The target is the bacterial flagellar protein FliS.

Target sequence: MKTSQAIMAFSQSEKVKTSLICASQSLELLAGMPFTEKEGAQKVIRMNIEMMRQEIQLARNLTGDELWDEIEKNISRAVVMIDSGVAPEAVVHLTQALSQVTSIGHRSMTVLKEEGLL

Starting nanobody (VHH), numbered sequentially along the chain: ELQLVESGGGLVQAGGSLTVSCAASGFTDNTFFWGWSRQAPGKERELVAAIRKGGIKIYADTVKGRFTISRDNAKNTLYLQMNSLKPEDTAMYYCAKYSLDAGFATDYWGQGTQVTVSG

The two are predicted to dock like this:
Amino acid sequence: MKTSQAIMAFSQSEKVKTSLICASQSLELLAGMPFTEKEGAQKVIRMNIEMMRQEIQLARNLTGDELWDEIEKNISRAVVMIDSGVAPEAVVHLTQALSQVTSIGHRSMTVLKEEGLL
Amino acid sequence: ELQLVESGGGLVQAGGSLTVSCAASGFTDNTFFWGWSRQAPGKERELVAAIRKGGIKIYADTVKGRFTISRDNAKNTLYLQMNSLKPEDTAMYYCAKYSLDAGFATDYWGQGTQVTVSG
Repeated sequence: MKTSQAIMAFSQSEKVKTSLICASQSLELLAGMPFTEKEGAQKVIRMNIEMMRQEIQLARNLTGDELWDEIEKNISRAVVMIDSGVAPEAVVHLTQALSQVTSIGHRSMTVLKEEGLL
Repeated sequence: ELQLVESGGGLVQAGGSLTVSCAASGFTDNTFFWGWSRQAPGKERELVAAIRKGGIKIYADTVKGRFTISRDNAKNTLYLQMNSLKPEDTAMYYCAKYSLDAGFATDYWGQGTQVTVSG
């Protein structure tokens, strides 16, 4: 992994990690909401997830790391669960994605440390 | 500084059982999730099981029904009970803990414990 790719991988992994945590906590909040408020909250959560998918696509294009494709698959599974009205089950897929994103982050940090940049 | 130390790995025959442990030294507070990932040779790490904030347990489809995750808060230790082990479960097993801190989401990883399933 080149240094420039490691910098971009680290940057993108931190962005997506934050988005995944936010989405997961938002889905947990959704589960506790009154029925009349759930549709609106779900739309906001879906918009935030779509913004995260754009960052995932950017990370794939910038780094060429195919693990971002697997991360995208987990996001797609989560979206299916949200759109199907079983939002709590989406959290399983988001947690898988989070583990994959942090694996990229650790690999990129290792490269940066070896090069004396951290 | 928080450290995670895995233990309990080893060689086991297919169909057997094994428990791995992850001791966290230091603090614990804003844990988002605490879980196990595994990495087989030539593959990426994959999430095996996790306990999320709120106590929700999550398992990969490949281990559901065979593995059980648990934690002991008094000992600050995470456990993974692995039953009905298959050769496909052979991997280095890593413990990871994610906290919700200001700045970066702080993640801690152990050095891993090897599980080898023969037969």

All structures and binding outcomes described here are predictions drawn from a modeled interface, not measurements.

The first design carries D107L in the binder's CDR3, and predicted affinity falls sharply. In the starting design, D107 forms a salt bridge with target K17. Leucine is similar in size but has no charge to pair with the lysine, and the binder can no longer be placed reliably on FliS. The starting design remains the incumbent.

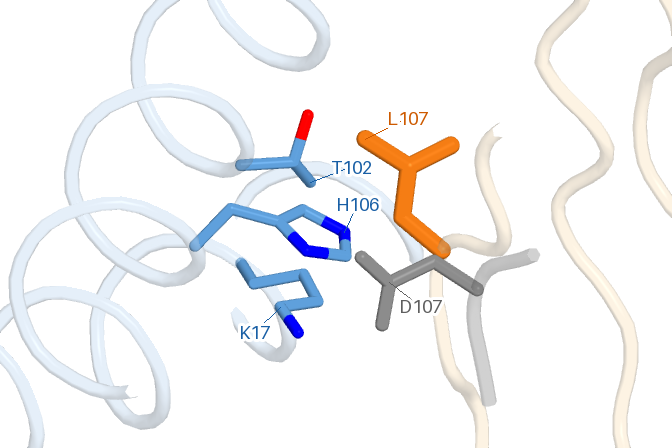
Close-up of D107L laid onto the earlier design's pose, with the old side chain in gray, the new one in orange and target K17, T102 and H106 in blue. Here and below, any dashes link polar atoms that lie close in one sampled model; some don't hold up in repeat predictions, and the text doesn't count them.

With A102G, also in CDR3, predicted affinity is essentially unchanged. Neither the alanine nor the glycine keeps up a contact with the target, so the lost methyl group probably contributes little to the interface. The change is not carried forward.

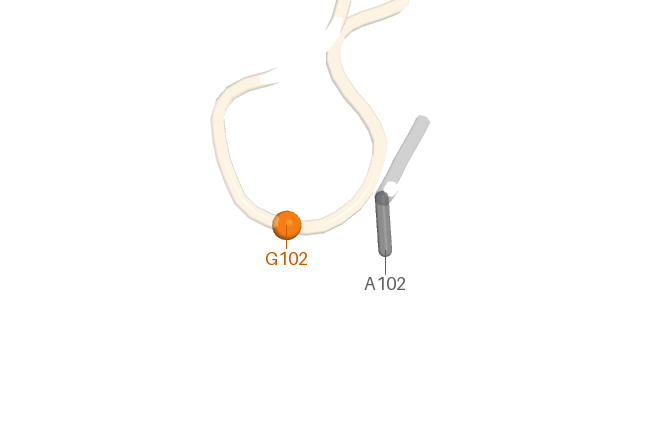
Close-up of A102G, with no target residue near enough to be drawn.

Predicted affinity falls with D107S. Serine is polar, but it is short and neutral and cannot reproduce the aspartate's salt bridge to target K17, and the modeled complex has no dependable arrangement. Since both serine and leucine do worse than aspartate, the missing carboxylate is the likely cause. The incumbent keeps D107.

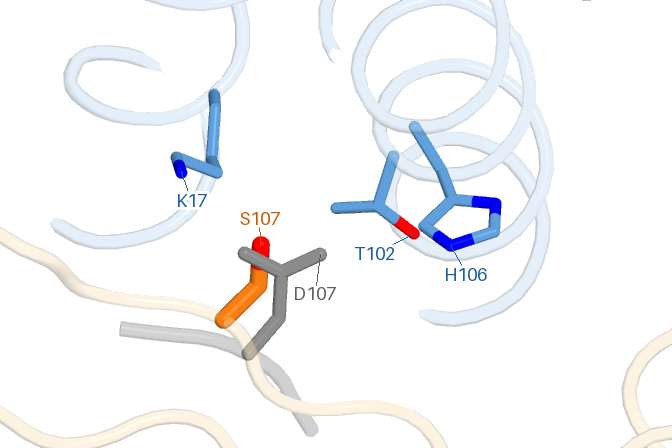
Close-up of D107S with target K17, T102 and H106.

The change G54S in CDR2 raises predicted affinity. Glycine makes no lasting contact here, whereas serine rests against target E28 and forms a hydrogen bond with it. Nearby, binder R52 gains hydrogen bonds to target S24 and T95. A small hydroxyl donor is a natural partner for a carboxylate, and it may also help settle the loop around the arginine. This design becomes the incumbent.

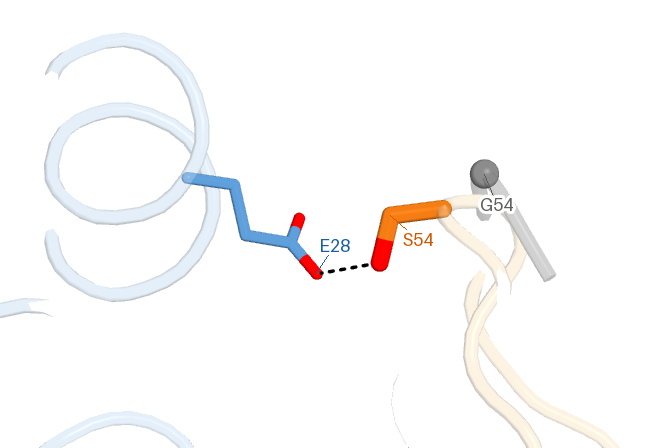
Close-up of G54S with target E28.

R52I, in the same loop, brings a large fall in predicted affinity. The incumbent's R52 forms a salt bridge with target E28, hydrogen bonds to S24 and T95, and lies against V91, thereby linking two helical stretches of FliS. Isoleucine has neither the reach nor the polar groups to do this, which plausibly explains why no well-defined complex emerges. R52 is retained.

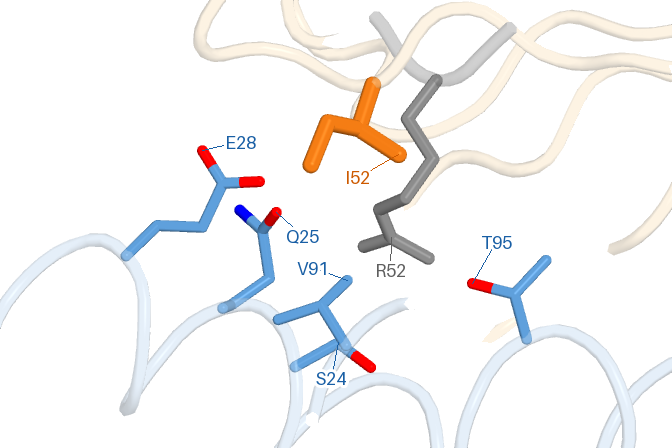
Close-up of R52I with target S24, Q25, E28, V91 and T95.

Predicted affinity holds level with Y98Q in CDR3. The tyrosine sits against target T102, while glutamine contacts target I21 and L98 instead. Elsewhere, packing is lost between binder F33 and target L98 and between binder S54 and target E28, and binder D107 comes close to the like-charged target E14. The new contacts may offset these costs, but the incumbent stays as it is.

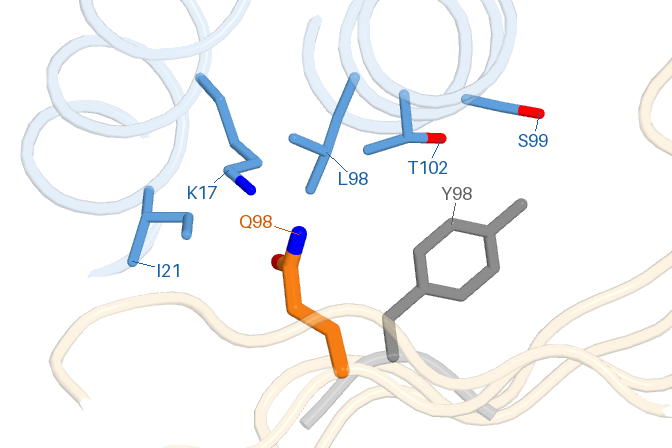
Close-up of Y98Q with target K17, I21, L98, S99 and T102.

At the same position, Y98W makes predicted affinity rise. Where the incumbent's tyrosine only packs against target T102, tryptophan forms a hydrogen bond with it. Binder D107 also gains a hydrogen bond to target H106, and binder I58 now reaches target Q96. The indole may present its donor in a more suitable geometry, although the benefit could also come from these wider adjustments. The new incumbent is G54S/Y98W.

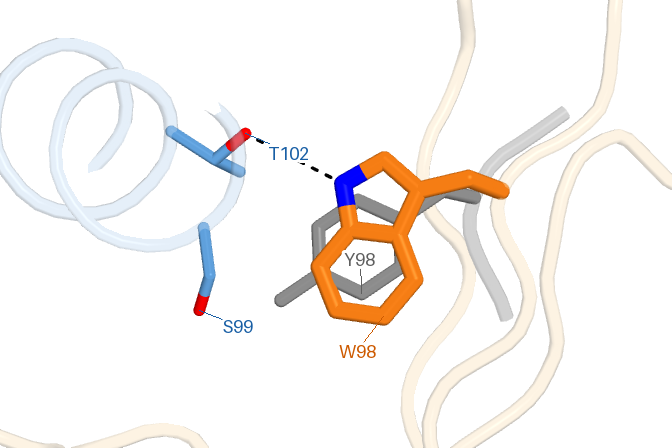
Close-up of Y98W with target S99 and T102.

When S54D is introduced, predicted affinity falls steeply. The aspartate still lies against target E28, but the serine's hydrogen bond gives way to two negative charges side by side. Binder I56 and I58 lose their contacts with target V91 and Q96, respectively. Gains elsewhere, including a hydrogen bond from binder E44 to target S103, do not compensate. Charge repulsion is the most likely explanation, and S54 is kept.

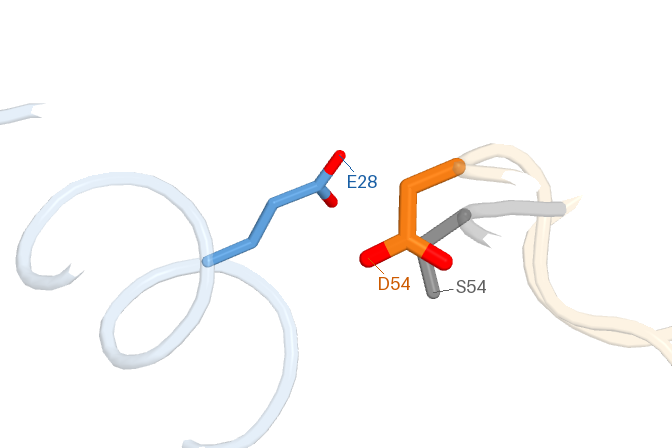
Close-up of S54D with target E28.

In CDR1, F32R lowers predicted affinity. The phenylalanine covers target I21, Q25 and L98. Arginine keeps the I21 contact and hydrogen bonds to Q25, but no longer meets L98. Binder R52 also loses its hydrogen bonds to target S24 and T95, although binder D107 recovers a salt bridge with target K17. This largely nonpolar patch appears to suit an aromatic ring better than a charged side chain, and the change is dropped.

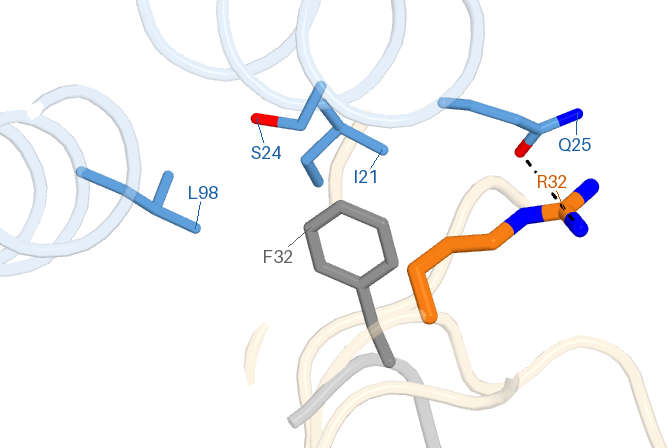
Close-up of F32R with target I21, S24, Q25 and L98.

A105L in CDR3 produces a large rise in predicted affinity. Alanine touches target I21 and makes a backbone hydrogen bond to target K17. Leucine gives up that bond but packs against K17, I21 and L98 of the target, probably burying nonpolar surface that a methyl group leaves open. Further away, binder L47 gains a backbone hydrogen bond to target Q96, and binder R52 and I56 add packing against target T95 and E28, respectively. G54S/Y98W/A105L takes over as the incumbent.

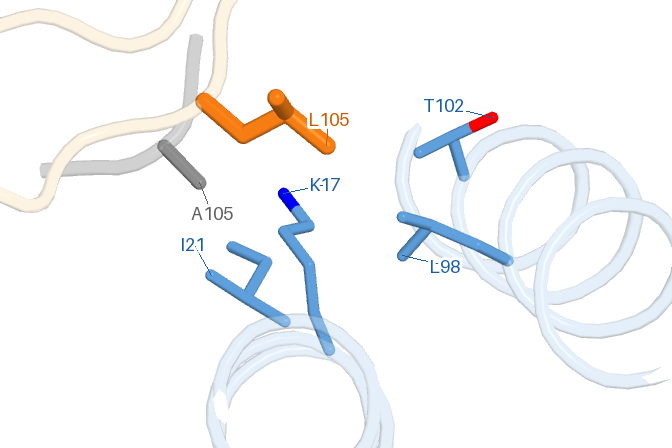
Close-up of A105L with target K17, I21, L98 and T102.

The CDR2 change I58M leaves predicted affinity about where it was. Isoleucine lies across target V92, T95 and Q96, and methionine keeps V92 and Q96 while losing T95. That contact seems dispensable at this position, perhaps because binder F33 and R52 also cover the threonine. The incumbent retains I58.

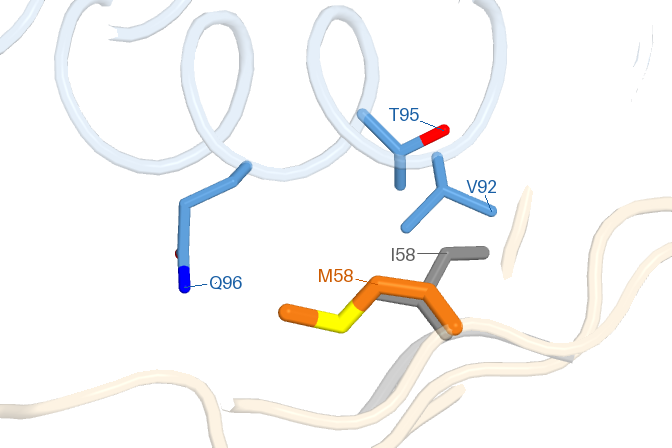
Close-up of I58M with target V92, T95 and Q96.

Shortening the same side chain with I58V has no clear effect on predicted affinity. Valine reaches target V92, T95 and Q96 just as isoleucine does. Together with the methionine design, this suggests a surface that accepts nonpolar side chains of several shapes. The change is not adopted.

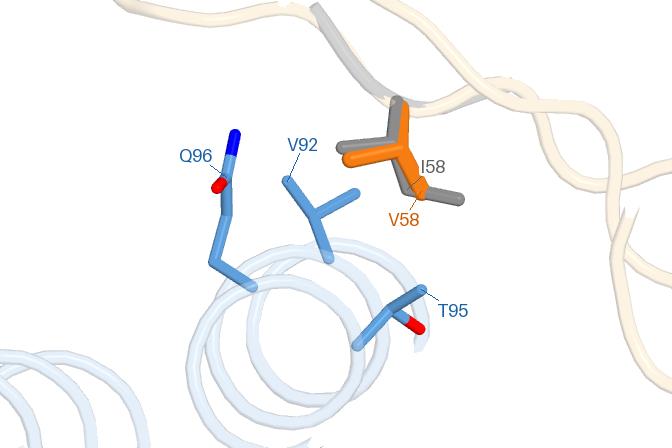
Close-up of I58V with target V92, T95 and Q96.

For R52L, predicted affinity falls far below that of the incumbent. Leucine only grazes target E28, V91 and T95, and the arginine's salt bridge to E28 and hydrogen bonds to S24 and T95 disappear. Binder S54, I56 and I58 also lose packing against target E28, V91 and Q96, respectively. The spread of these losses suggests that R52 helps hold much of CDR2 against FliS, and the arginine stays.

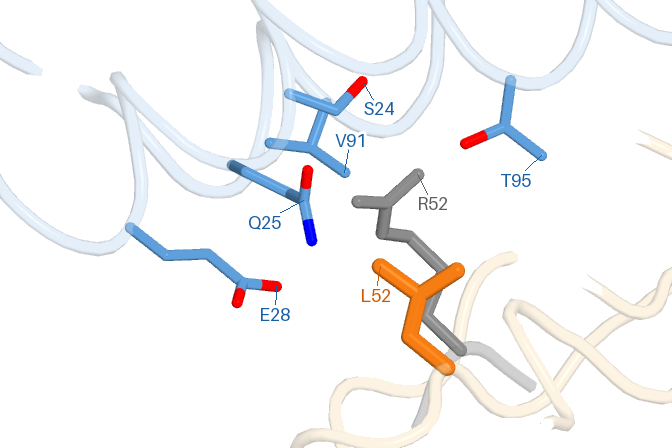
Close-up of R52L with target S24, Q25, E28, V91 and T95.

Predicted affinity neither rises nor falls appreciably with Y59S in CDR2. Tyrosine and serine each make only glancing contact with target Q96, so the aromatic ring apparently does little at the interface. The incumbent is unchanged.

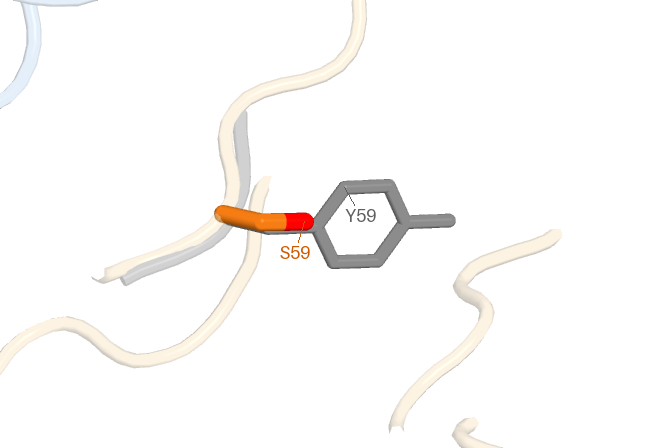
Close-up of Y59S, with no target residue close enough to be shown.

R52Q causes predicted affinity to fall markedly. Glutamine can donate hydrogen bonds, but it is shorter than arginine and uncharged, and it merely brushes target S24, E28 and V91. The binder shifts on FliS: its F33 picks up target I21 and S24, while its F32, I56 and I58 lose target L98, V91 and Q96, respectively. Polarity alone seems unable to replace the arginine's reach and salt bridge, and the design is set aside.

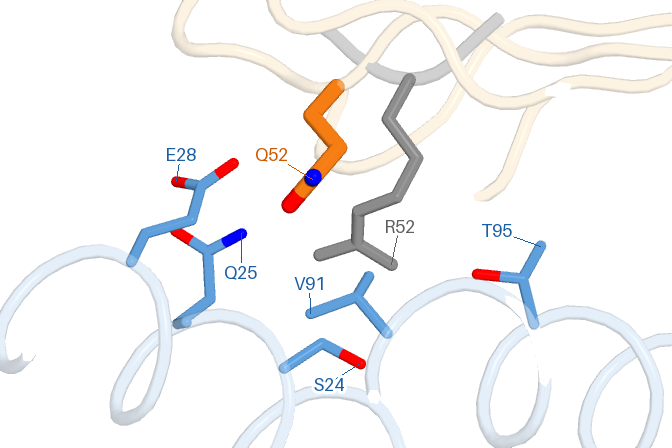
Close-up of R52Q with target S24, Q25, E28, V91 and T95.

With R52F, predicted affinity again falls heavily. Phenylalanine offers bulk and a flat face, but it cannot pair with the charge of target E28 or donate hydrogen bonds to target S24 and T95. The binder's placement is too uncertain to assign new contacts. As with isoleucine, leucine and glutamine, loss of the long, positively charged side chain is the probable cause, and the incumbent stands.

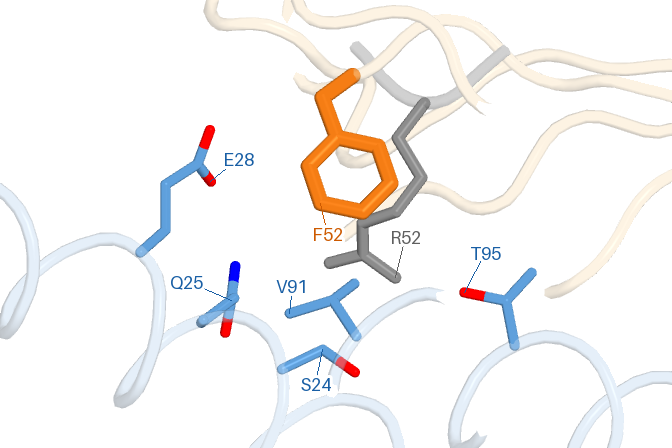
Close-up of R52F with target S24, Q25, E28, V91 and T95.

The best design in the series is G54S/Y98W/A105L, which has a confidently modeled interface and a predicted affinity far above that of the starting nanobody.

Its sequence: ELQLVESGGGLVQAGGSLTVSCAASGFTDNTFFWGWSRQAPGKERELVAAIRKSGIKIYADTVKGRFTISRDNAKNTLYLQMNSLKPEDTAMYYCAKWSLDAGFLTDYWGQGTQVTVSG

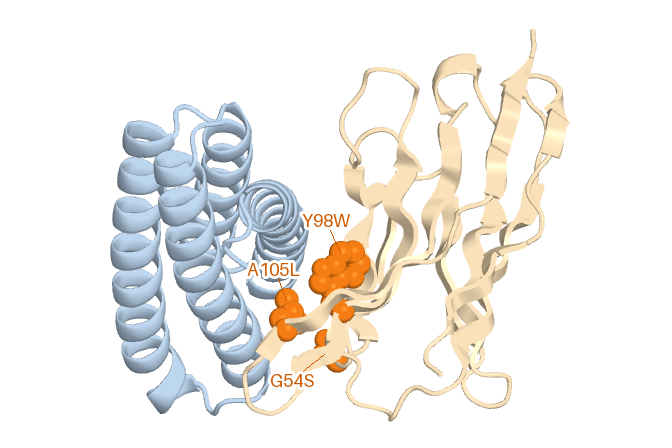
The whole final complex, with FliS in pale blue, the binder in pale orange and the side chains that differ from the start as orange spheres.

Taken together, the predictions favor a binder that matches both the polar and the nonpolar parts of this helical surface. Around target E28, they call for arginine at binder position 52, where it also reaches target S24, V91 and T95, and a small neutral hydrogen-bond donor such as serine at 54. Over target I21 and L98, they favor nonpolar cover from phenylalanine at binder position 32 and leucine at 105. Binder F33 and L100 contact the same patch, although their contributions are untested.

Near target T102, tryptophan at binder position 98 is preferred to tyrosine or glutamine. Aspartate is favored at binder position 107, where it pairs with target K17 in the starting complex and hydrogen bonds to target H106 in the final one. Binder position 58 accepts isoleucine, valine or methionine, and the changes tried at 59 and 102 make little difference. The predictions argue against replacing binder R52, placing a negative charge beside target E28, exchanging binder F32 for arginine, or removing the carboxylate of binder D107.